Mutations in a minibinder against an Impact N-terminal domain-containing protein

The target was an Impact N-terminal domain-containing protein from Flavobacteriaceae, or possibly one domain of it.

Target sequence: MEIEKDTYKTILKPSKEVLFKEKGSKFFGYAFPVSSEEEVKENIENLKKQHHSARHFCYAWQLGKSYEHYRANDDGEPSNSAGMPIYGQLQSFDVTNILVVAVRYFGGTKLGVGGLIQAYKTTAQMALETCKIVKRTIDETFLLKFEYPEMNTVMRIIKDEDLKLVHQKMELNCEFEIAVRKKEAERIFELFENTYKVKISNFQLPNSNTPNP

Starting binder sequence: MKYDFDLDFSQFPNLSDEQRDFLQDNERGVKEYPWLTAADLEEDFERGLDELGPMTEEQREDYLAAARAIVEALQ

A model of the two together, with the target as the first chain:
Amino acid sequence: MEIEKDTYKTILKPSKEVLFKEKGSKFFGYAFPVSSEEEVKENIENLKKQHHSARHFCYAWQLGKSYEHYRANDDGEPSNSAGMPIYGQLQSFDVTNILVVAVRYFGGTKLGVGGLIQAYKTTAQMALETCKIVKRTIDETFLLKFEYPEMNTVMRIIKDEDLKLVHQKMELNCEFEIAVRKKEAERIFELFENTYKVKISNFQLPNSNTPNP
Amino acid sequence: MKYDFDLDFSQFPNLSDEQRDFLQDNERGVKEYPWLTAADLEEDFERGLDELGPMTEEQREDYLAAARAIVEALQ
Repeated sequence: MEIEKDTYKTILKPSKEVLFKEKGSKFFGYAFPVSSEEEVKENIENLKKQHHSARHFCYAWQLGKSYEHYRANDDGEPSNSAGMPIYGQLQSFDVTNILVVAVRYFGGTKLGVGGLIQAYKTTAQMALETCKIVKRTIDETFLLKFEYPEMNTVMRIIKDEDLKLVHQKMELNCEFEIAVRKKEAERIFELFENTYKVKISNFQLPNSNTPNP
Repeated sequence: MKYDFDLDFSQFPNLSDEQRDFLQDNERGVKEYPWLTAADLEEDFERGLDELGPMTEEQREDYLAAARAIVEALQ
């Protein structure tokens, strides 16, 4: 049985602006952290305000901790000449929750599709190379319910297993929210399931447009 | 799709330098990027007819012949 991947790579801050020149054309490149298509739209609109006279805002994005959604867009360039080369760089750097935009100002000699592909590929690569790429785990969130006598036992397990305590609510009863790597989730769930007077359940939020395990 | 062909541009003597460079860009593209299709190239060759400026009849004939050769070599 093949174990599902439980890590992904992303960026936490926008790239620096990069500039690539080819045969008189200028290609400005940007990478942005994004977690939704709305954030993608916002970043592109901001670039359009910054680049009033540019005709082409070509882009690709990858969304989801499992890399489940992507889009490539040529924005008036020849079919498959801009968006796909940019997306190829997202794949090469193995990153998600990221948008890369290349803004082109035409000048000089007309590029054929091969020249455009190389230019968009290079521009995206340059933008990504300015980024600090970080690796994150895909976590499962569990809700623990127990009474105060079990507190010491629950806290000991959390410490011994190096679990992340995300939230705690201590009123009449105790409710702890923990985050556990997906690869360890089944083992940890069984550990708490077998713990005297401790109830464990999955805690997942609905998500229709934002990638969430 | 693999493109294992080197078009001999000396067979198309009427091309301007700009026309030849554009066609060479397209040939390099299909050699390097296997996801490019014949339809993608045909679209770009039509863009070239519109954007490379006026062509003499002889230039246009050579341009179209070279473009056709590249598309046919993809298949």

All structures and binding outcomes described here were predicted by computation, and none was measured in an assay.

The first variant carried D44→N in binder helix 2, where the aspartate lay against target P78 and V113 and hydrogen-bonded to the V113 backbone. The mutation was predicted to be helpful, and the variant became the working design. N44 kept the packing but not the hydrogen bond, while binder D25 gained a bond to the target G115 backbone. Salt bridges to target K23 and K110 were lost. A neutral amide may have been easier to bury beside proline and valine than a carboxylate.

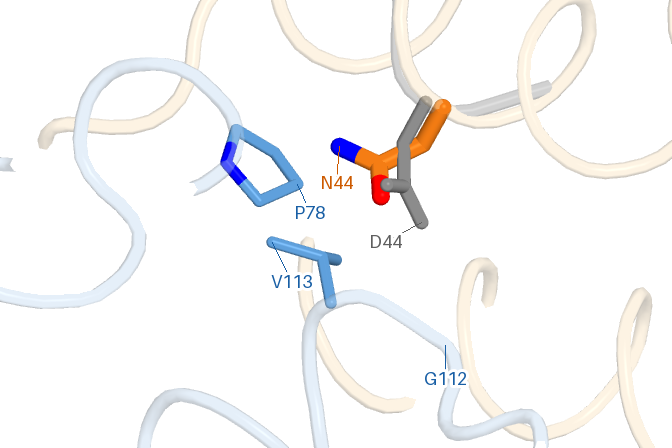
D44→N, with the old side chain in gray, the new one in orange, and target P78, G112 and V113 in blue. These views use one predicted model apiece and draw its polar contacts as dashes; a bond that most other predictions lack is treated as absent in the text.

E18→W replaced a helix 1 glutamate that only grazed target K110. It was predicted to be very harmful. The tryptophan found no lasting partner on the target, and binder D40 lost its packing against target S79. A large aromatic group was perhaps ill suited to this peripheral site.

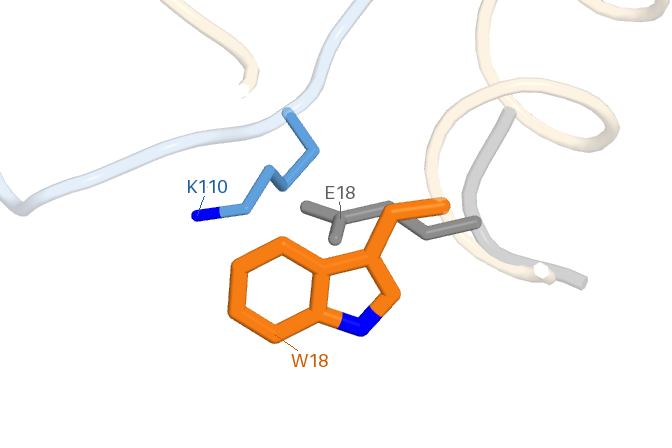
E18→W beside target K110.

W35→F altered a binder loop residue that covered target N80, M84, P85 and I117 and hydrogen-bonded to the N80 backbone. Predicted to be harmless but without benefit, it was not adopted. F35 touched only N80 and I117, suggesting that the indole's extra reach and hydrogen bond were dispensable.

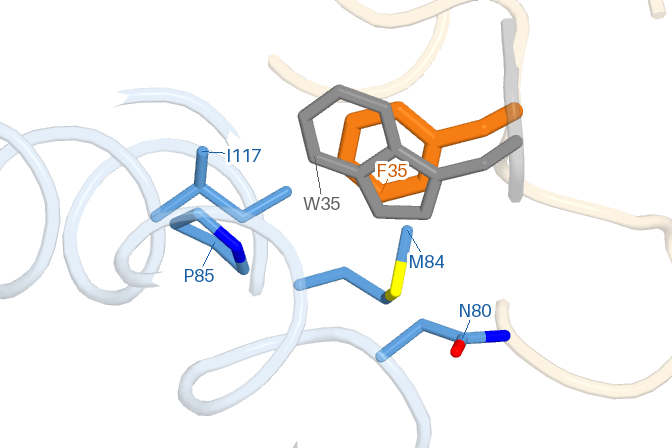
W35→F among target N80, M84, P85 and I117.

The next variant combined N26→G, D40→N and R47→E. The original residues hydrogen-bonded to the target at the V113 backbone, N80 and the L111 backbone, respectively. The combination was predicted to be severely harmful, and no reliable bound arrangement emerged. Glycine may have loosened helix 1, and glutamate cannot donate hydrogen bonds as arginine does, but the effects could not be separated.

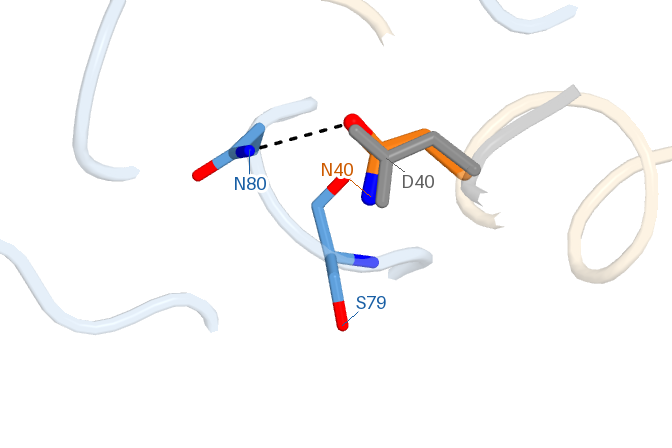
D40→N near target S79 and N80.

In helix 2, E43→L replaced a glutamate bonded to both the side chain and backbone of target S79. The prediction was of a strongly harmful change. L43 made no persistent target contact, probably because a hydrocarbon side chain cannot accept the serine's hydrogen bonds.

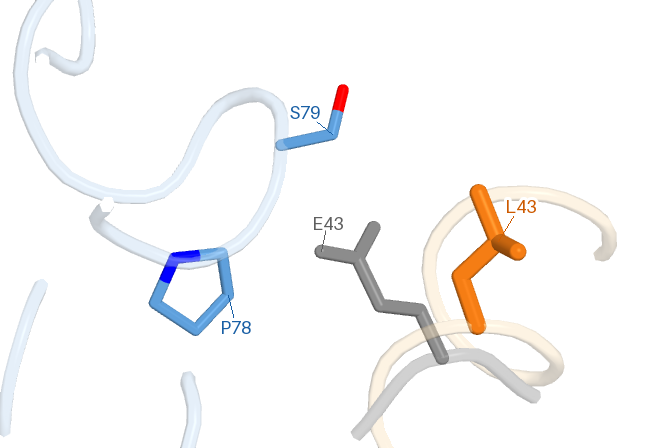
E43→L near target P78 and S79.

E18→Y, D25→M and E43→S were made together. E18 skimmed target K110, D25 bonded to the backbone of target G112 and G115, and E43 bonded to target S79. This set was predicted to be very harmful, leaving the binder's placement uncertain. Loss of the polar contacts at positions 25 and 43 was a plausible cause.

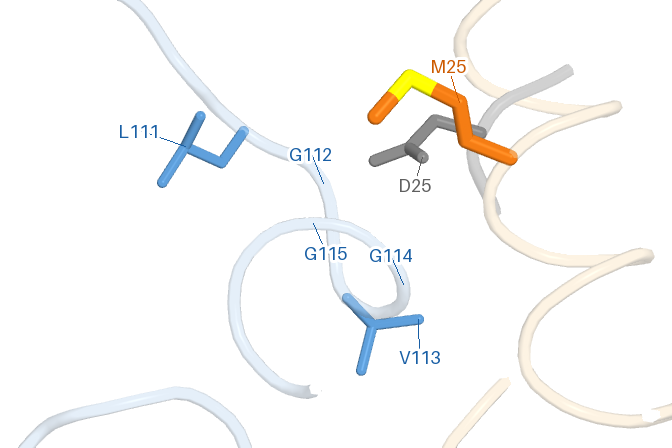
D25→M beside target residues L111 to G115.

Another variant joined D21→E and L74→A, at sites with no stable target contact, to W35→F, at the site covering target N80, M84, P85 and I117. It was predicted to be helpful, and all three mutations entered the working design. F35 met target N80, M84 and I117, E21 and A74 stayed unengaged, and binder D40 lost some packing. W35→F alone had made no difference, and the contacts did not explain the gain.

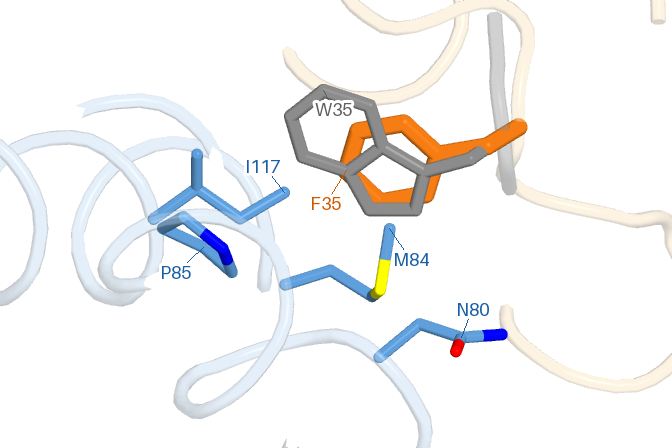
W35→F with target N80, M84, P85 and I117.

M1→R changed the binder's first residue, which had no regular contact with the target. It was predicted to be highly harmful. The arginine did not engage the target either, so the interface offered no explanation.

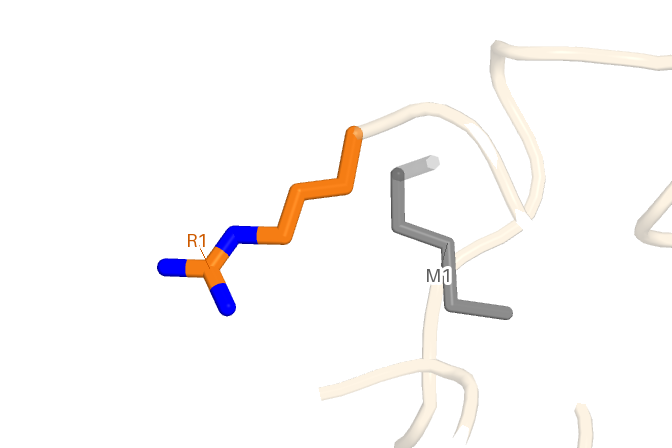
M1→R, with no target residue near enough to draw.

N26→A was paired with A69→L. N26 lay against target G112 and V113 and bonded to the V113 backbone, whereas A69, in helix 3, was outside the interface. The pair was predicted to be helpful and was carried forward. A26 only brushed V113, and L69 stayed off the target. Binder D25 traded its backbone bond with target G112 for bonds with V113 and G114, binder F35 reached target P85, and binder F22 left target K110 and L111. The smaller alanine may have let D25 settle against the start of the target helix, although L69 could also have contributed through the binder's fold.

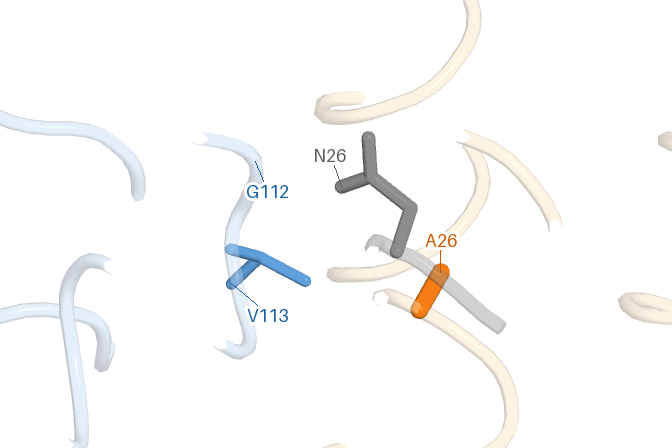
N26→A beside target G112 and V113.

P54→N replaced a loop proline that had no consistent target partner. The change was predicted to be harmless, with no advantage, and was left out. N54 likewise remained outside the interface.

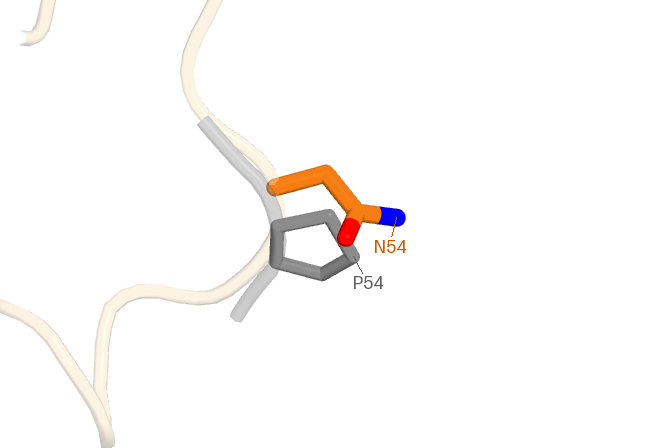
P54→N, with no target residue close enough to show.

D25→T, R47→K and E51→M were then combined. D25 bonded to the target backbone from V113 to G115, R47 touched target P78 and bonded to the L111 backbone, and E51 rested against target K110. Together they were predicted to be very harmful, and the binder could not be placed with confidence. Threonine lacks aspartate's charge and lysine lacks arginine's broad hydrogen-bonding group, either of which might have mattered.

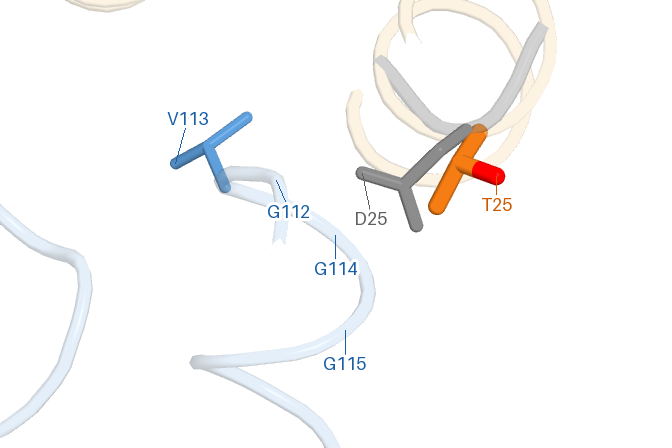
D25→T laid onto the earlier design's pose, with target residues G112 to G115.

Q24→E added a charge at a helix 1 position that did not engage the target. It was predicted to be neutral, and the working design kept Q24. The glutamate formed no lasting target contact, which probably explained the indifference.

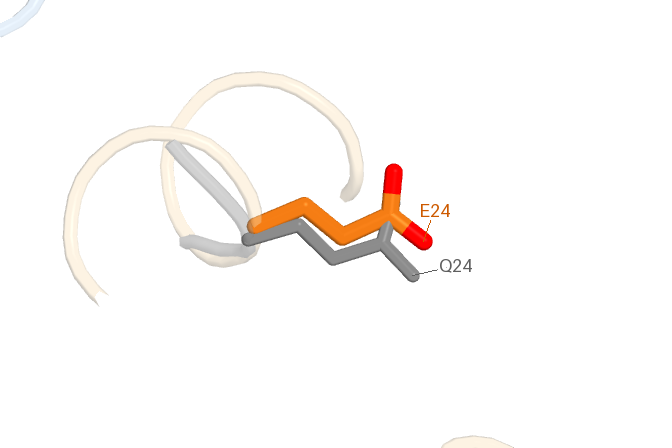
Q24→E, with no target residue within drawing distance.

F35→D replaced the ring lying across target N80, M84, P85 and I117. A strongly harmful effect was predicted. D35 made only glancing contact with M84, and binder Y33 lost its hydrogen bond to target Q118. This largely nonpolar patch had accepted both tryptophan and phenylalanine, and presumably suited a small charged group poorly.

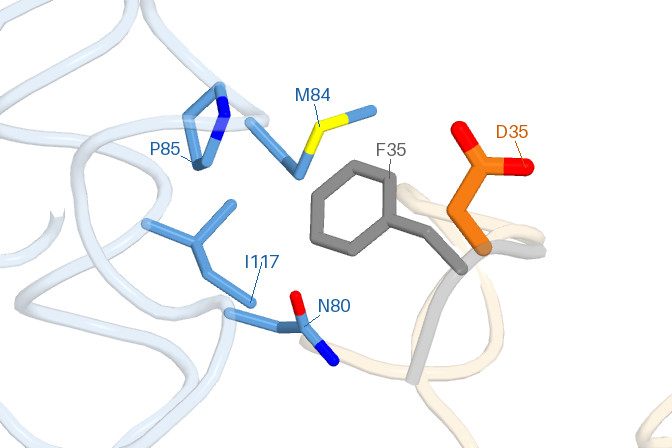
F35→D among target N80, M84, P85 and I117.

Y33→V and N44→W were introduced together. Y33 touched target I117 and K121 and bonded to Q118, while N44 lay against target V113 and by now bonded to its backbone. The variant was predicted to be very harmful, and the binder shifted on the target. V33 retained only I117, whereas W44 touched V113 and I117 and bonded to the target S79 backbone. Despite new polar contacts elsewhere, binder F35 lost target N80 and P85. The bulky tryptophan may have displaced the binder, though losing the tyrosine could equally have been costly.

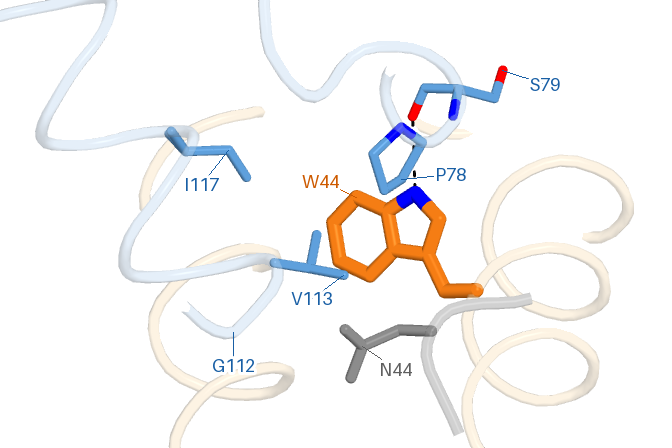
N44→W with target P78, S79, G112, V113 and I117.

D25→N and E27→Q neutralized two helix 1 acids, the first bonded to the backbone of target V113, G114 and G115, the second without a target partner. The pair was predicted to be severely harmful. N25 still touched G114 and G115 but bonded instead to the target L111 backbone, to which binder R47 lost its own bond. Q27 stayed unengaged, and binder E21 gained a salt bridge with target K23. Free backbone NH groups at the start of a helix attract carboxylates, so the charge at position 25 probably mattered, although it was not tested alone.

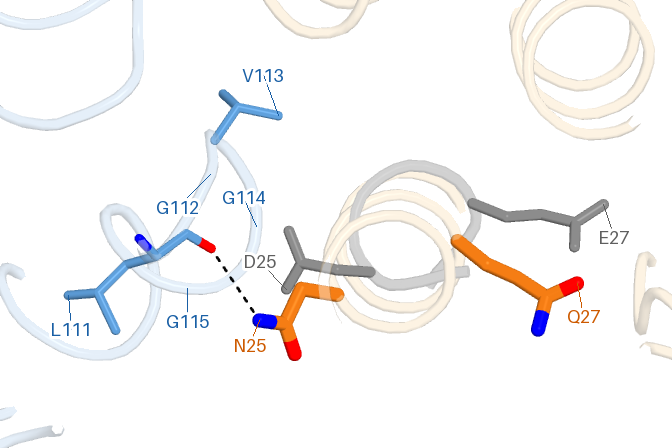
D25→N and E27→Q, with target residues L111 to G115.

D25→N was also combined with F35→D and L36→F. D25 capped the target helix at V113 to G115, F35 covered the patch around target M84, and L36 lay against target V113 and I117. The result was predicted to be highly harmful, with no dependable binding geometry. F35→D, very harmful by itself, may have been sufficient cause.

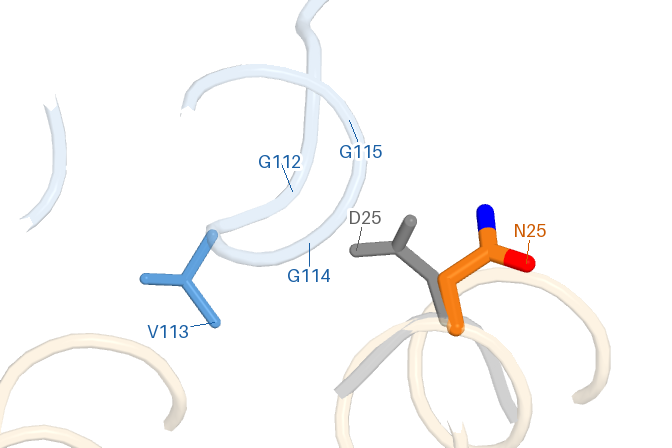
D25→N laid onto the earlier design's pose, with target residues G112 to G115.

L36→V, R47→Y and V71→I changed, respectively, the leucine against target V113 and I117, the arginine at target P78 and L111, and a helix 3 valine outside the interface. They were predicted to be very harmful. V36 scarcely reached I117, Y47 kept P78 but not the L111 bond, and I71 stayed off the target. Binder F22 regained target K110 and L111, but D25 exchanged its helix-capping bonds for one to target G112. Poorer packing and rearranged hydrogen bonds may both have contributed.

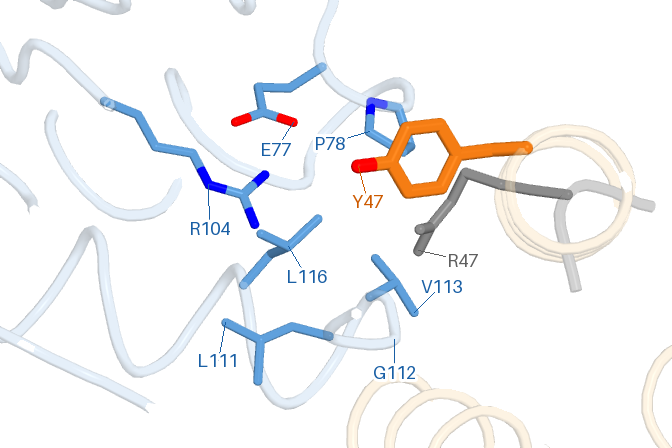
R47→Y with target residues including E77, P78, R104 and L111.

The best design carried D21→E, N26→A, W35→F, D44→N, A69→L and L74→A. Together these were predicted to be very helpful relative to the start, and the interface was modelled with confidence.

Final binder sequence: MKYDFDLDFSQFPNLSDEQREFLQDAERGVKEYPFLTAADLEENFERGLDELGPMTEEQREDYLAAARLIVEAAQ

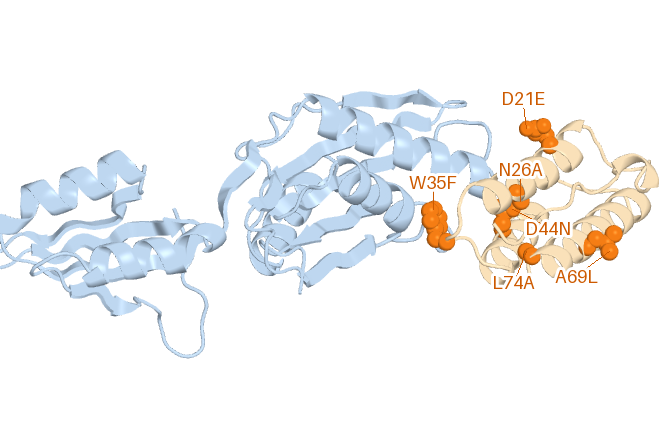
The whole final complex, with the target in pale blue, the binder in pale orange and side chains that differ from the start as orange spheres.

Overall, the predictions favored a binder with aspartate at position 25 to cap the target backbone at V113 to G115, and an aromatic ring at 35 over target M84, P85 and I117, flanked by binder Y33 and L36. In helix 2 they favored glutamate at 43 for target S79 and a compact neutral amide at 44 against target V113, with binder D40 and R47 bonding to target N80 and L111. Alanine at 26 fitted this arrangement, though the evidence for positions 25, 26, 33, 36, 40 and 47 came only from combined mutations. The predictions argued against aspartate at 35, leucine at 43 and every tested combination that replaced D25 or R47. They also disfavored tryptophan at 18 and arginine at 1, so sites with little target contact were not automatically free to vary.